User: A methionine sits in a loop beside the helices of this site, on a novel protein similar to Sart3 from Euteleostomi.

Target: MESEGEGAPDDSYEGSGQSSSEEEDEKENEAEIQRLEEQLSINAFDYNCHVDLIKLLRQEGELERLRRARQKMSELFPLTEEIWLDWLKDEMKVADEGSYREKVYELFERAVKDYICPEIWLEYAQYSIGGMGEEGEIAKVRSIFERALTAVGLHMTKGSTLWDAYREFENAILGTIQVKRLLLCSKNGSI

Starting minibinder: MSRRRAFLRLFLFALREIREAIREAGGNISEEAKNAIRDYLNNFRDSFDDEDFSFDFEEFLRV

A model of the two together, with the target as the first chain:
């Protein structure tokens, strides 16, 4: 007669259309997340389960659970380049506000310590440019580029993206300083 | 993504330093200086392979 629901909270009855479909998808996704989490409580070293859990949490936008899952996996396994890059990219998006940048720098330092990986070093160097403030962290950026080239510069061919990125950085600094000096010298009456 | 962000940050760095130098020079600069700034910033922009990037140089140079 009524699986119950006609009465008061009958939005379930009303949700038969698209709402019902959306709720079922979310329920299915959350159920799979919980199944994976339960499996990891039984066997914490189930590598494929960790990978599947992180993938699903990322798809659902469960940021806090995703951080915990990634951190736990990193304590048990060396992570692949792909897993590190996804983690770094996700944290970089969140860290657009300045105070969080130090956590991203710490994550990059962990990643480059684990593996010699040209792509991670390139992302690190470029991220450091993106964080330059008004008074500039030029020395920090330069140091990161030089560490990157020491670590992976011989693994990249002529015209490598890392060498190109460093050249672009130094050209911008030098050119800007030279224009600035011209303006200041003009004021001091050398014209 | 990171490359685009890095380029934009370098370009913003250049703009800030040049605007500060203009301010230190008294605000008014010769047309030769404006042309030099315009040429430098155009060359800077042209070094980036994102063809959708645009910048209003006349607005930047207007005091």
């Amino acid at each position: 007669m009524e699986s119950e629901g006609e009465g008061a909270p009958d939005d379930s009855y009303e949700g038969s259309g698209q709402s019902s479909s959306e709720e079922e998808d979310e329920k299915e996704n959350e159920a799979e997340i919980q199944r994976l989490e339960e499996q990891l409580s039984i066997n914490a070293f189930d590598y494929n389960c960790h990978v599947d859990l992180i993938k699903l949490l990322r798809q659902e936008g469960e940021l806090e659970r995703l951080r915990r899952a990634r951190q736990k996996m990193s304590e048990l396994f060396p992570l692949t380049e792909e897993i590190w890059l996804d983690w770094l990219k996700d944290e970089m998006k969140v860290a657009d506000e300045g105070s969080y940048r130090e956590k991203v720098y710490e994550l990059f330092e962990r990643a480059v310590k684990d593996y010699i990986c040209p792509e991670i070093w390139l992302e690190y160097a470029q991220y450091s440019i993106g964080g330059m403030g008004e008074e500039g962290e030029i020395a920090k950026v330069r140091s990161i580029f030089e560490r990157a080239l020491t670590a992976v510069g011989l693994h990249m061919t002529k015209g490598s993206t890392l060498w190109d990125a460093y050249r672009e950085f130094e050209n911008a600094i030098l050119g800007t300083i030279q224009v600035k000096r011209l303006l200041l010298c003009s004021k001091n009456g050398s014209i | 993504m990171s490359r685009r962000r890095a380029f934009l940050r370098l370009f913003l760095f250049a703009l800030r330093e040049i605007r500060e130098a203009i301010r230190e020079a008294g605000g008014n600069i010769s047309e030769e200086a404006k042309n030099a700034i315009r040429d430098y910033l155009n060359n800077f922009r042209d070094s980036f392979d994102d063809e959708d990037f645009s910048f209003d140089f006349e607005e930047f140079l207007r005091v």

How do they meet?

Reply: All structures and binding changes here are computed, not measured. The binder's first helix lays Leu10 and Phe13 on a mostly nonpolar patch including that methionine, Met132, while its second sets Tyr40 against a target helix. Residues numbered up to 63 are the binder's; the higher numbers belong to the target.

User: What about arginine 5 to lysine with phenylalanine 13 to aspartate?

Reply: Predicted affinity is much lower, with no reliable bound structure. Arg5 has no steady partner, but Phe13 rests against Met132, Ile173 and Thr176, where burying a charge is probably costly.

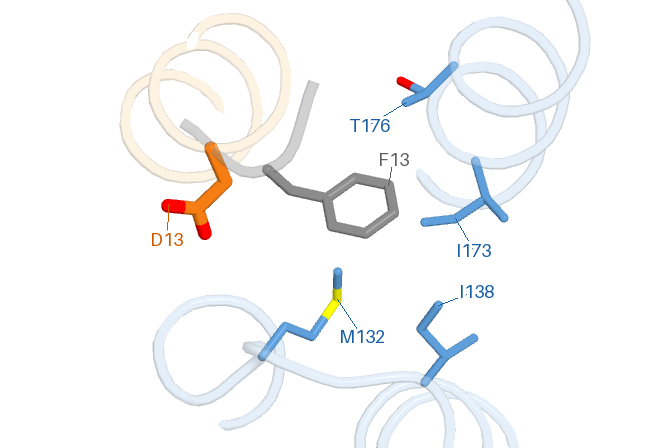
Phenylalanine 13 to aspartate near Met132 and Ile173, with the old side chain gray, the new orange and target residues blue. Each close-up shows one of several predicted models, with close polar atoms joined by dashes; some don't hold up in repeat predictions, and the text doesn't count them.

User: Arginine 3 to tyrosine, arginine 9 to histidine, isoleucine 18 to leucine and tyrosine 40 to proline?

Reply: These are expected to reduce affinity, and the binder's placement becomes uncertain. Arg3's salt bridge to Glu168 is removed, along with Tyr40's hydrogen bonds to Ala172 and Thr176. Proline may also distort the second helix.

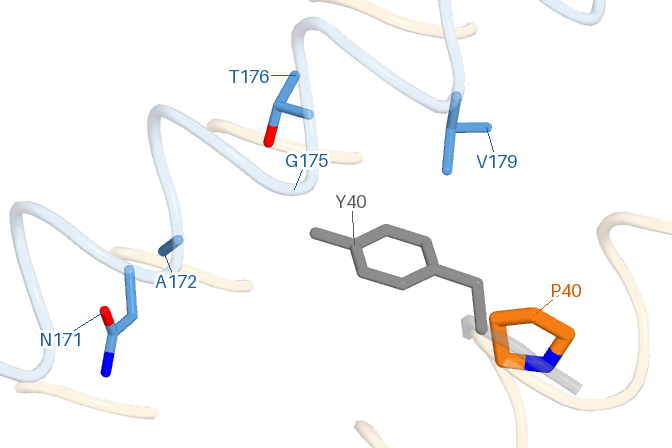
Tyrosine 40 to proline near Ala172 and Thr176.

User: Leucine 10 to alanine and alanine 33 to methionine?

Reply: Computed binding goes down sharply, leaving no dependable model. Ala33 only grazes Leu183, whereas Leu10 nestles among Ile129, Phe169 and Ala172, a space alanine probably cannot fill.

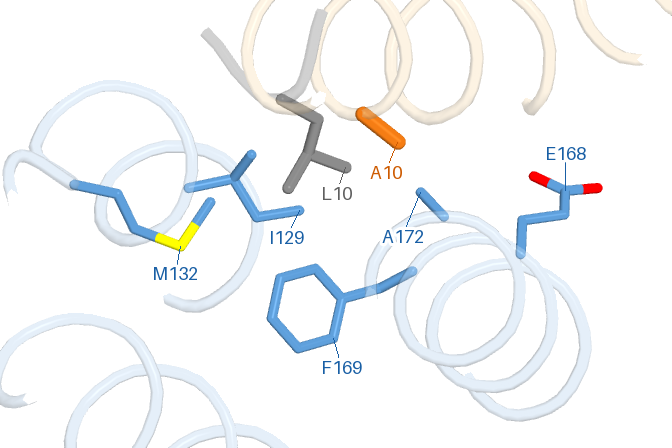
Leucine 10 to alanine near Ile129 and Phe169.

User: Arginine 3 to lysine, arginine 5 to glutamate, phenylalanine 13 to tyrosine and glutamate 17 to methionine?

Reply: This set is predicted to destabilize the complex. Methionine cannot keep Glu17's salt bridge to Lys180, a plausible cause, though the new contacts are too uncertain to read.

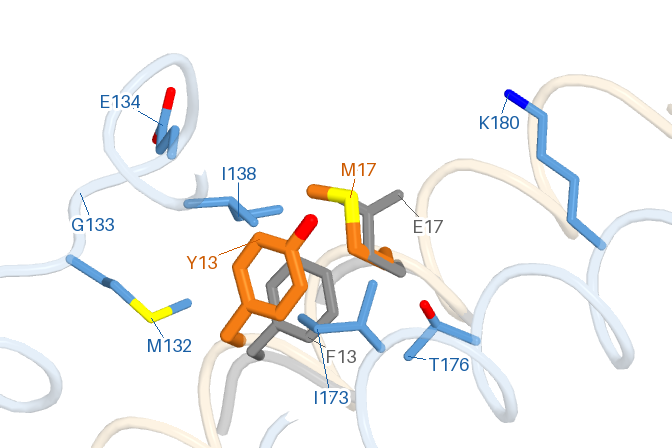
Phenylalanine 13 to tyrosine and glutamate 17 to methionine near Met132 and Lys180.

User: Alanine 33 to glutamine and tyrosine 40 to phenylalanine?

Reply: Predicted affinity is higher, so this design replaces the start as the current lead. Gln33 reaches further than alanine, hydrogen bonding to the backbone of Leu182 and Leu183. Phe40 gives up tyrosine's hydrogen bonds but still covers Gly175, Thr176 and Val179.

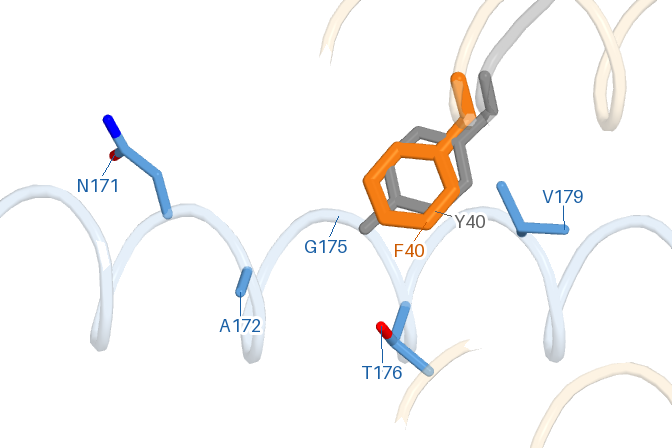
Tyrosine 40 to phenylalanine near Gly175 and Val179.

User: Phenylalanine 13 to tyrosine and phenylalanine 40 back to tyrosine?

Reply: Computed binding is about level, and the current lead stays. Tyr13 adds contact with Ile138 and Thr176, and Tyr40 regains its hydrogen bonds, without net benefit. That hints that Gln33 drives the previous gain.

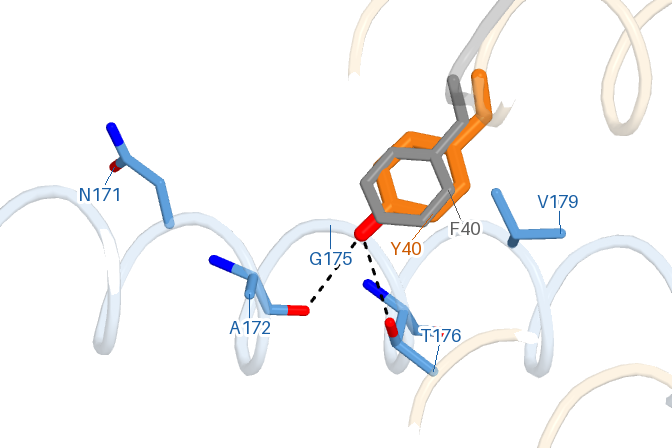
Phenylalanine 40 to tyrosine near Ala172 and Thr176.

User: Arginine 3 to histidine and phenylalanine 40 to leucine?

Reply: Predicted affinity hardly moves, so neither is kept. His3 loses the Glu168 salt bridge, while Leu40 covers the same residues as phenylalanine, suggesting that a ring is optional there.

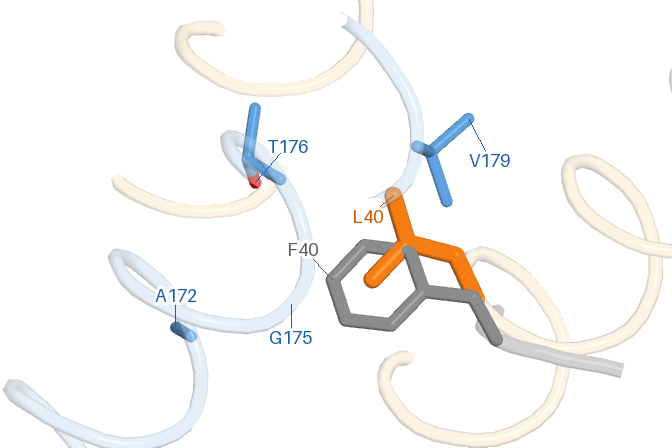
Phenylalanine 40 to leucine near Gly175 and Val179.

User: Leucine 10 to valine, phenylalanine 13 to isoleucine, glutamate 24 to threonine and phenylalanine 40 to aspartate?

Reply: These are expected to reduce affinity greatly, and no trustworthy arrangement emerges. Smaller side chains may underfill the patch around Met132, and Asp40 would bring charge against nonpolar Val179.

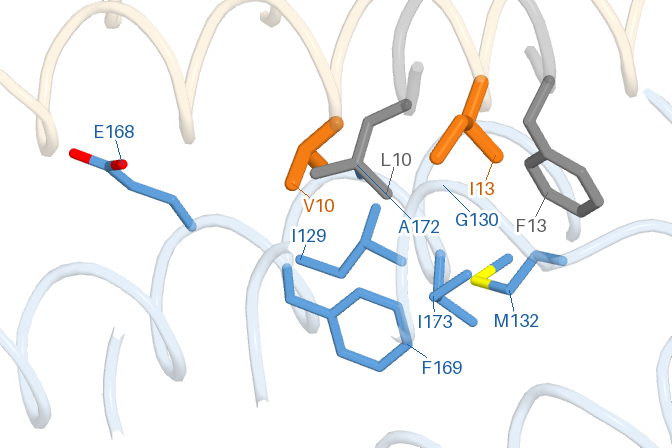
Leucine 10 to valine and phenylalanine 13 to isoleucine near Met132 and Phe169.

User: Arginine 23 to isoleucine, alanine 25 to asparagine, asparagine 43 to serine and serine 47 to leucine?

Reply: Together they are predicted to stabilize the complex, and all enter the current lead. Unlike serine, Leu47 leans on Glu168, perhaps usefully extending the interface. Asn25, like alanine, only skims the target, and positions 23 and 43 have no lasting partners.

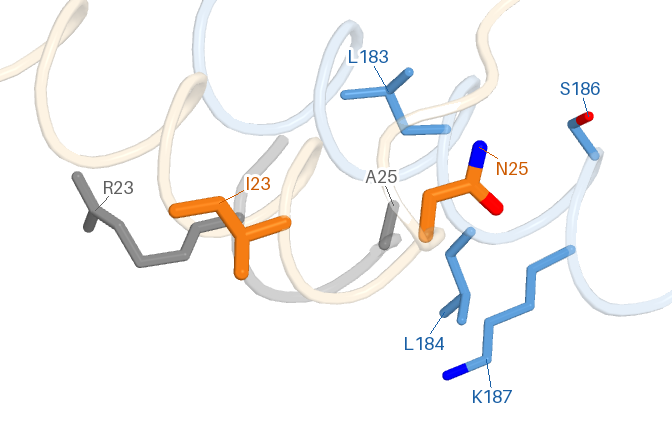
Alanine 25 to asparagine and arginine 23 to isoleucine, with Leu183 and Lys187.

User: Asparagine 25 to aspartate and isoleucine 37 to leucine?

Reply: Computed binding goes down. Asp25 gains firmer contact with Lys187, but position 37 loses its light touch on Leu183. Arg9 also leaves Ile129 and Phe40 leaves Ala172, so the overall fit may loosen.

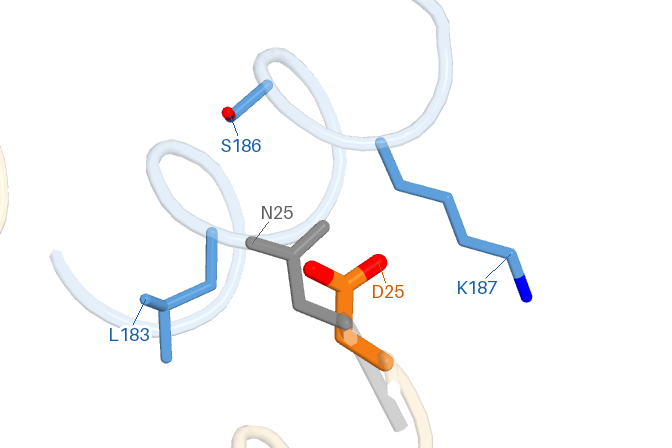
Asparagine 25 to aspartate near Lys187.

User: Serine 2 to glutamate, phenylalanine 13 to leucine, asparagine 25 to leucine and isoleucine 29 to phenylalanine?

Reply: Predicted affinity is lower. Ser2's hydrogen bond to Glu123 disappears, and Leu13 keeps Met132 but misses Ile173. Leu25 and Phe29 both meet Leu183, apparently without compensating.

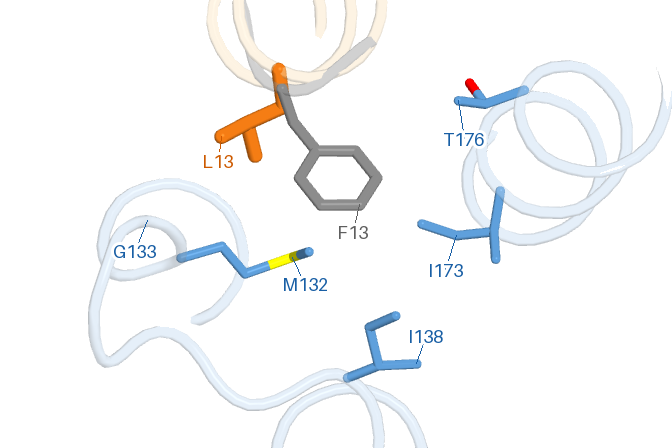
Phenylalanine 13 to leucine near Met132 and Ile173.

User: Arginine 5 to lysine, alanine 6 to histidine, phenylalanine 7 to isoleucine and phenylalanine 40 to isoleucine?

Reply: Expected affinity is essentially unchanged, so the current lead stands. His6 gains a hydrogen bond to Ala165's backbone, possibly offsetting the lost links from Arg5 to Asp96 and Ser2 to Glu123. Ile7 still meets Glu168, and Ile40 retains most of phenylalanine's contacts.

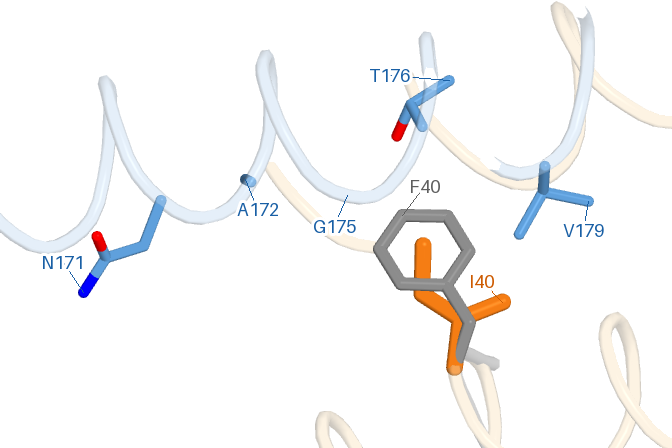
Phenylalanine 40 to isoleucine near Thr176 and Val179.

User: Phenylalanine 7 to leucine and arginine 9 to alanine?

Reply: These mutations are expected to enhance affinity, and both join the current lead. Leu7 draws back from Glu168, and Ala9 keeps Ile129 but loses Gly130. The contacts don't explain the gain.

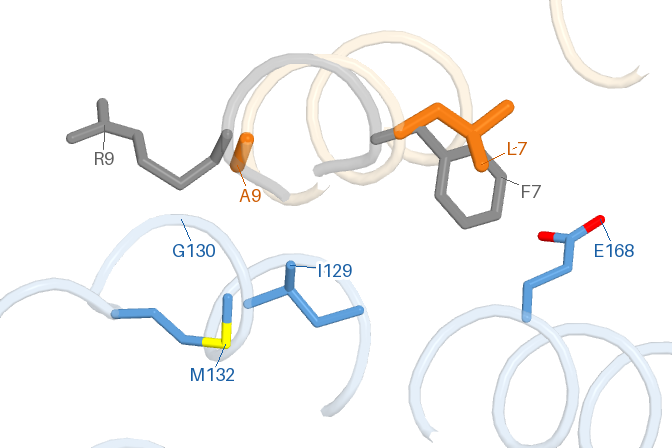
Arginine 9 to alanine and phenylalanine 7 to leucine near Ile129 and Glu168.

User: Phenylalanine 55 to isoleucine and phenylalanine 60 to leucine?

Reply: Computed binding stays about the same, and neither is adopted. These positions, in a loop and the third helix, make no steady target contact before or after.

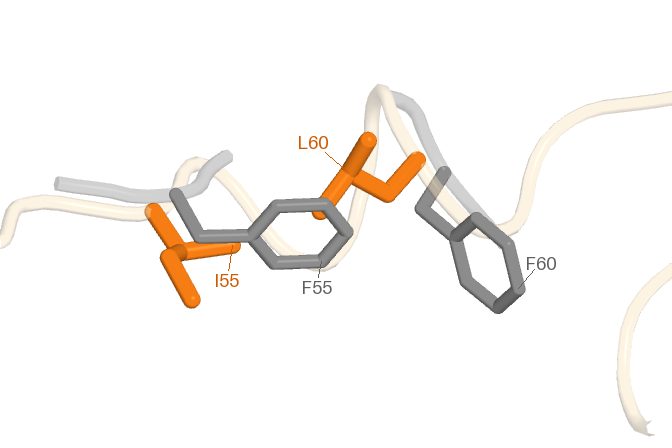
Phenylalanine 55 to isoleucine and phenylalanine 60 to leucine, with no target residue nearby.

User: Arginine 5 to glutamate, leucine 15 to alanine, alanine 21 to valine and isoleucine 37 to valine?

Reply: Predicted affinity is similar, leaving the current lead in place. Val21 adds Leu184, Val37 keeps Leu183, and position 15 stays out of contact. Glu5 forfeits the Asp96 salt bridge, so gains and losses may cancel.

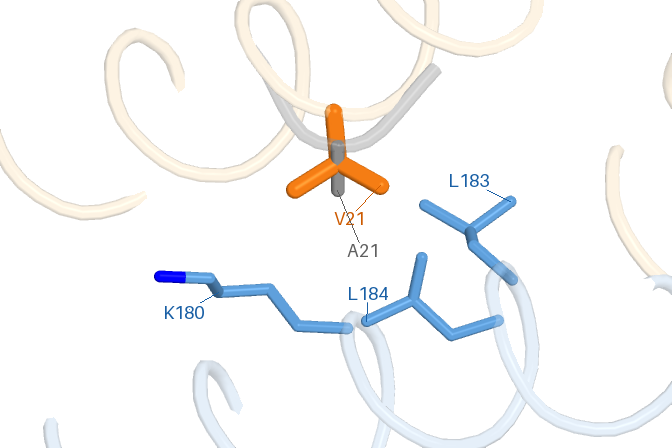
Alanine 21 to valine near Lys180, Leu183 and Leu184.

User: Which design comes out best?

Reply: The one carrying Leu7, Ala9, Ile23, Asn25, Gln33, Phe40, Ser43 and Leu47, whose predicted affinity is much higher than the start's: MSRRRALLALFLFALREIREAIIENGGNISEEQKNAIRDFLNSFRDLFDDEDFSFDFEEFLRV

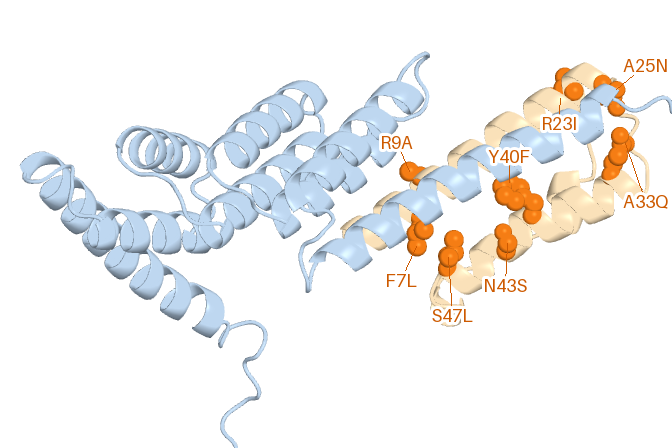
The final complex, target pale blue and binder pale orange, with side chains that differ from the start as orange spheres.

User: What does this target want from a binder?

Reply: The predictions favor a nonpolar face built from two helices, though no mutation is tested alone. Its center is Leu10 against Ile129 and Phe169, an aromatic residue at 13 spanning Met132 and Ile173, and a large hydrophobic side chain at 40, aromatic or not, over Gly175 and Val179.

Around that, they favor Gln33 bonding to Leu182's backbone, Glu17 pairing with Lys180, Leu47 beside Glu168, and nonpolar residues at 29 and 37 against Leu183. The smaller pair Leu7 and Ala9 is preferred, while the salt bridges from positions 3 and 5 appear dispensable. They argue against shrinking 10 or 13, aspartate at 13 or 40, and proline at 40.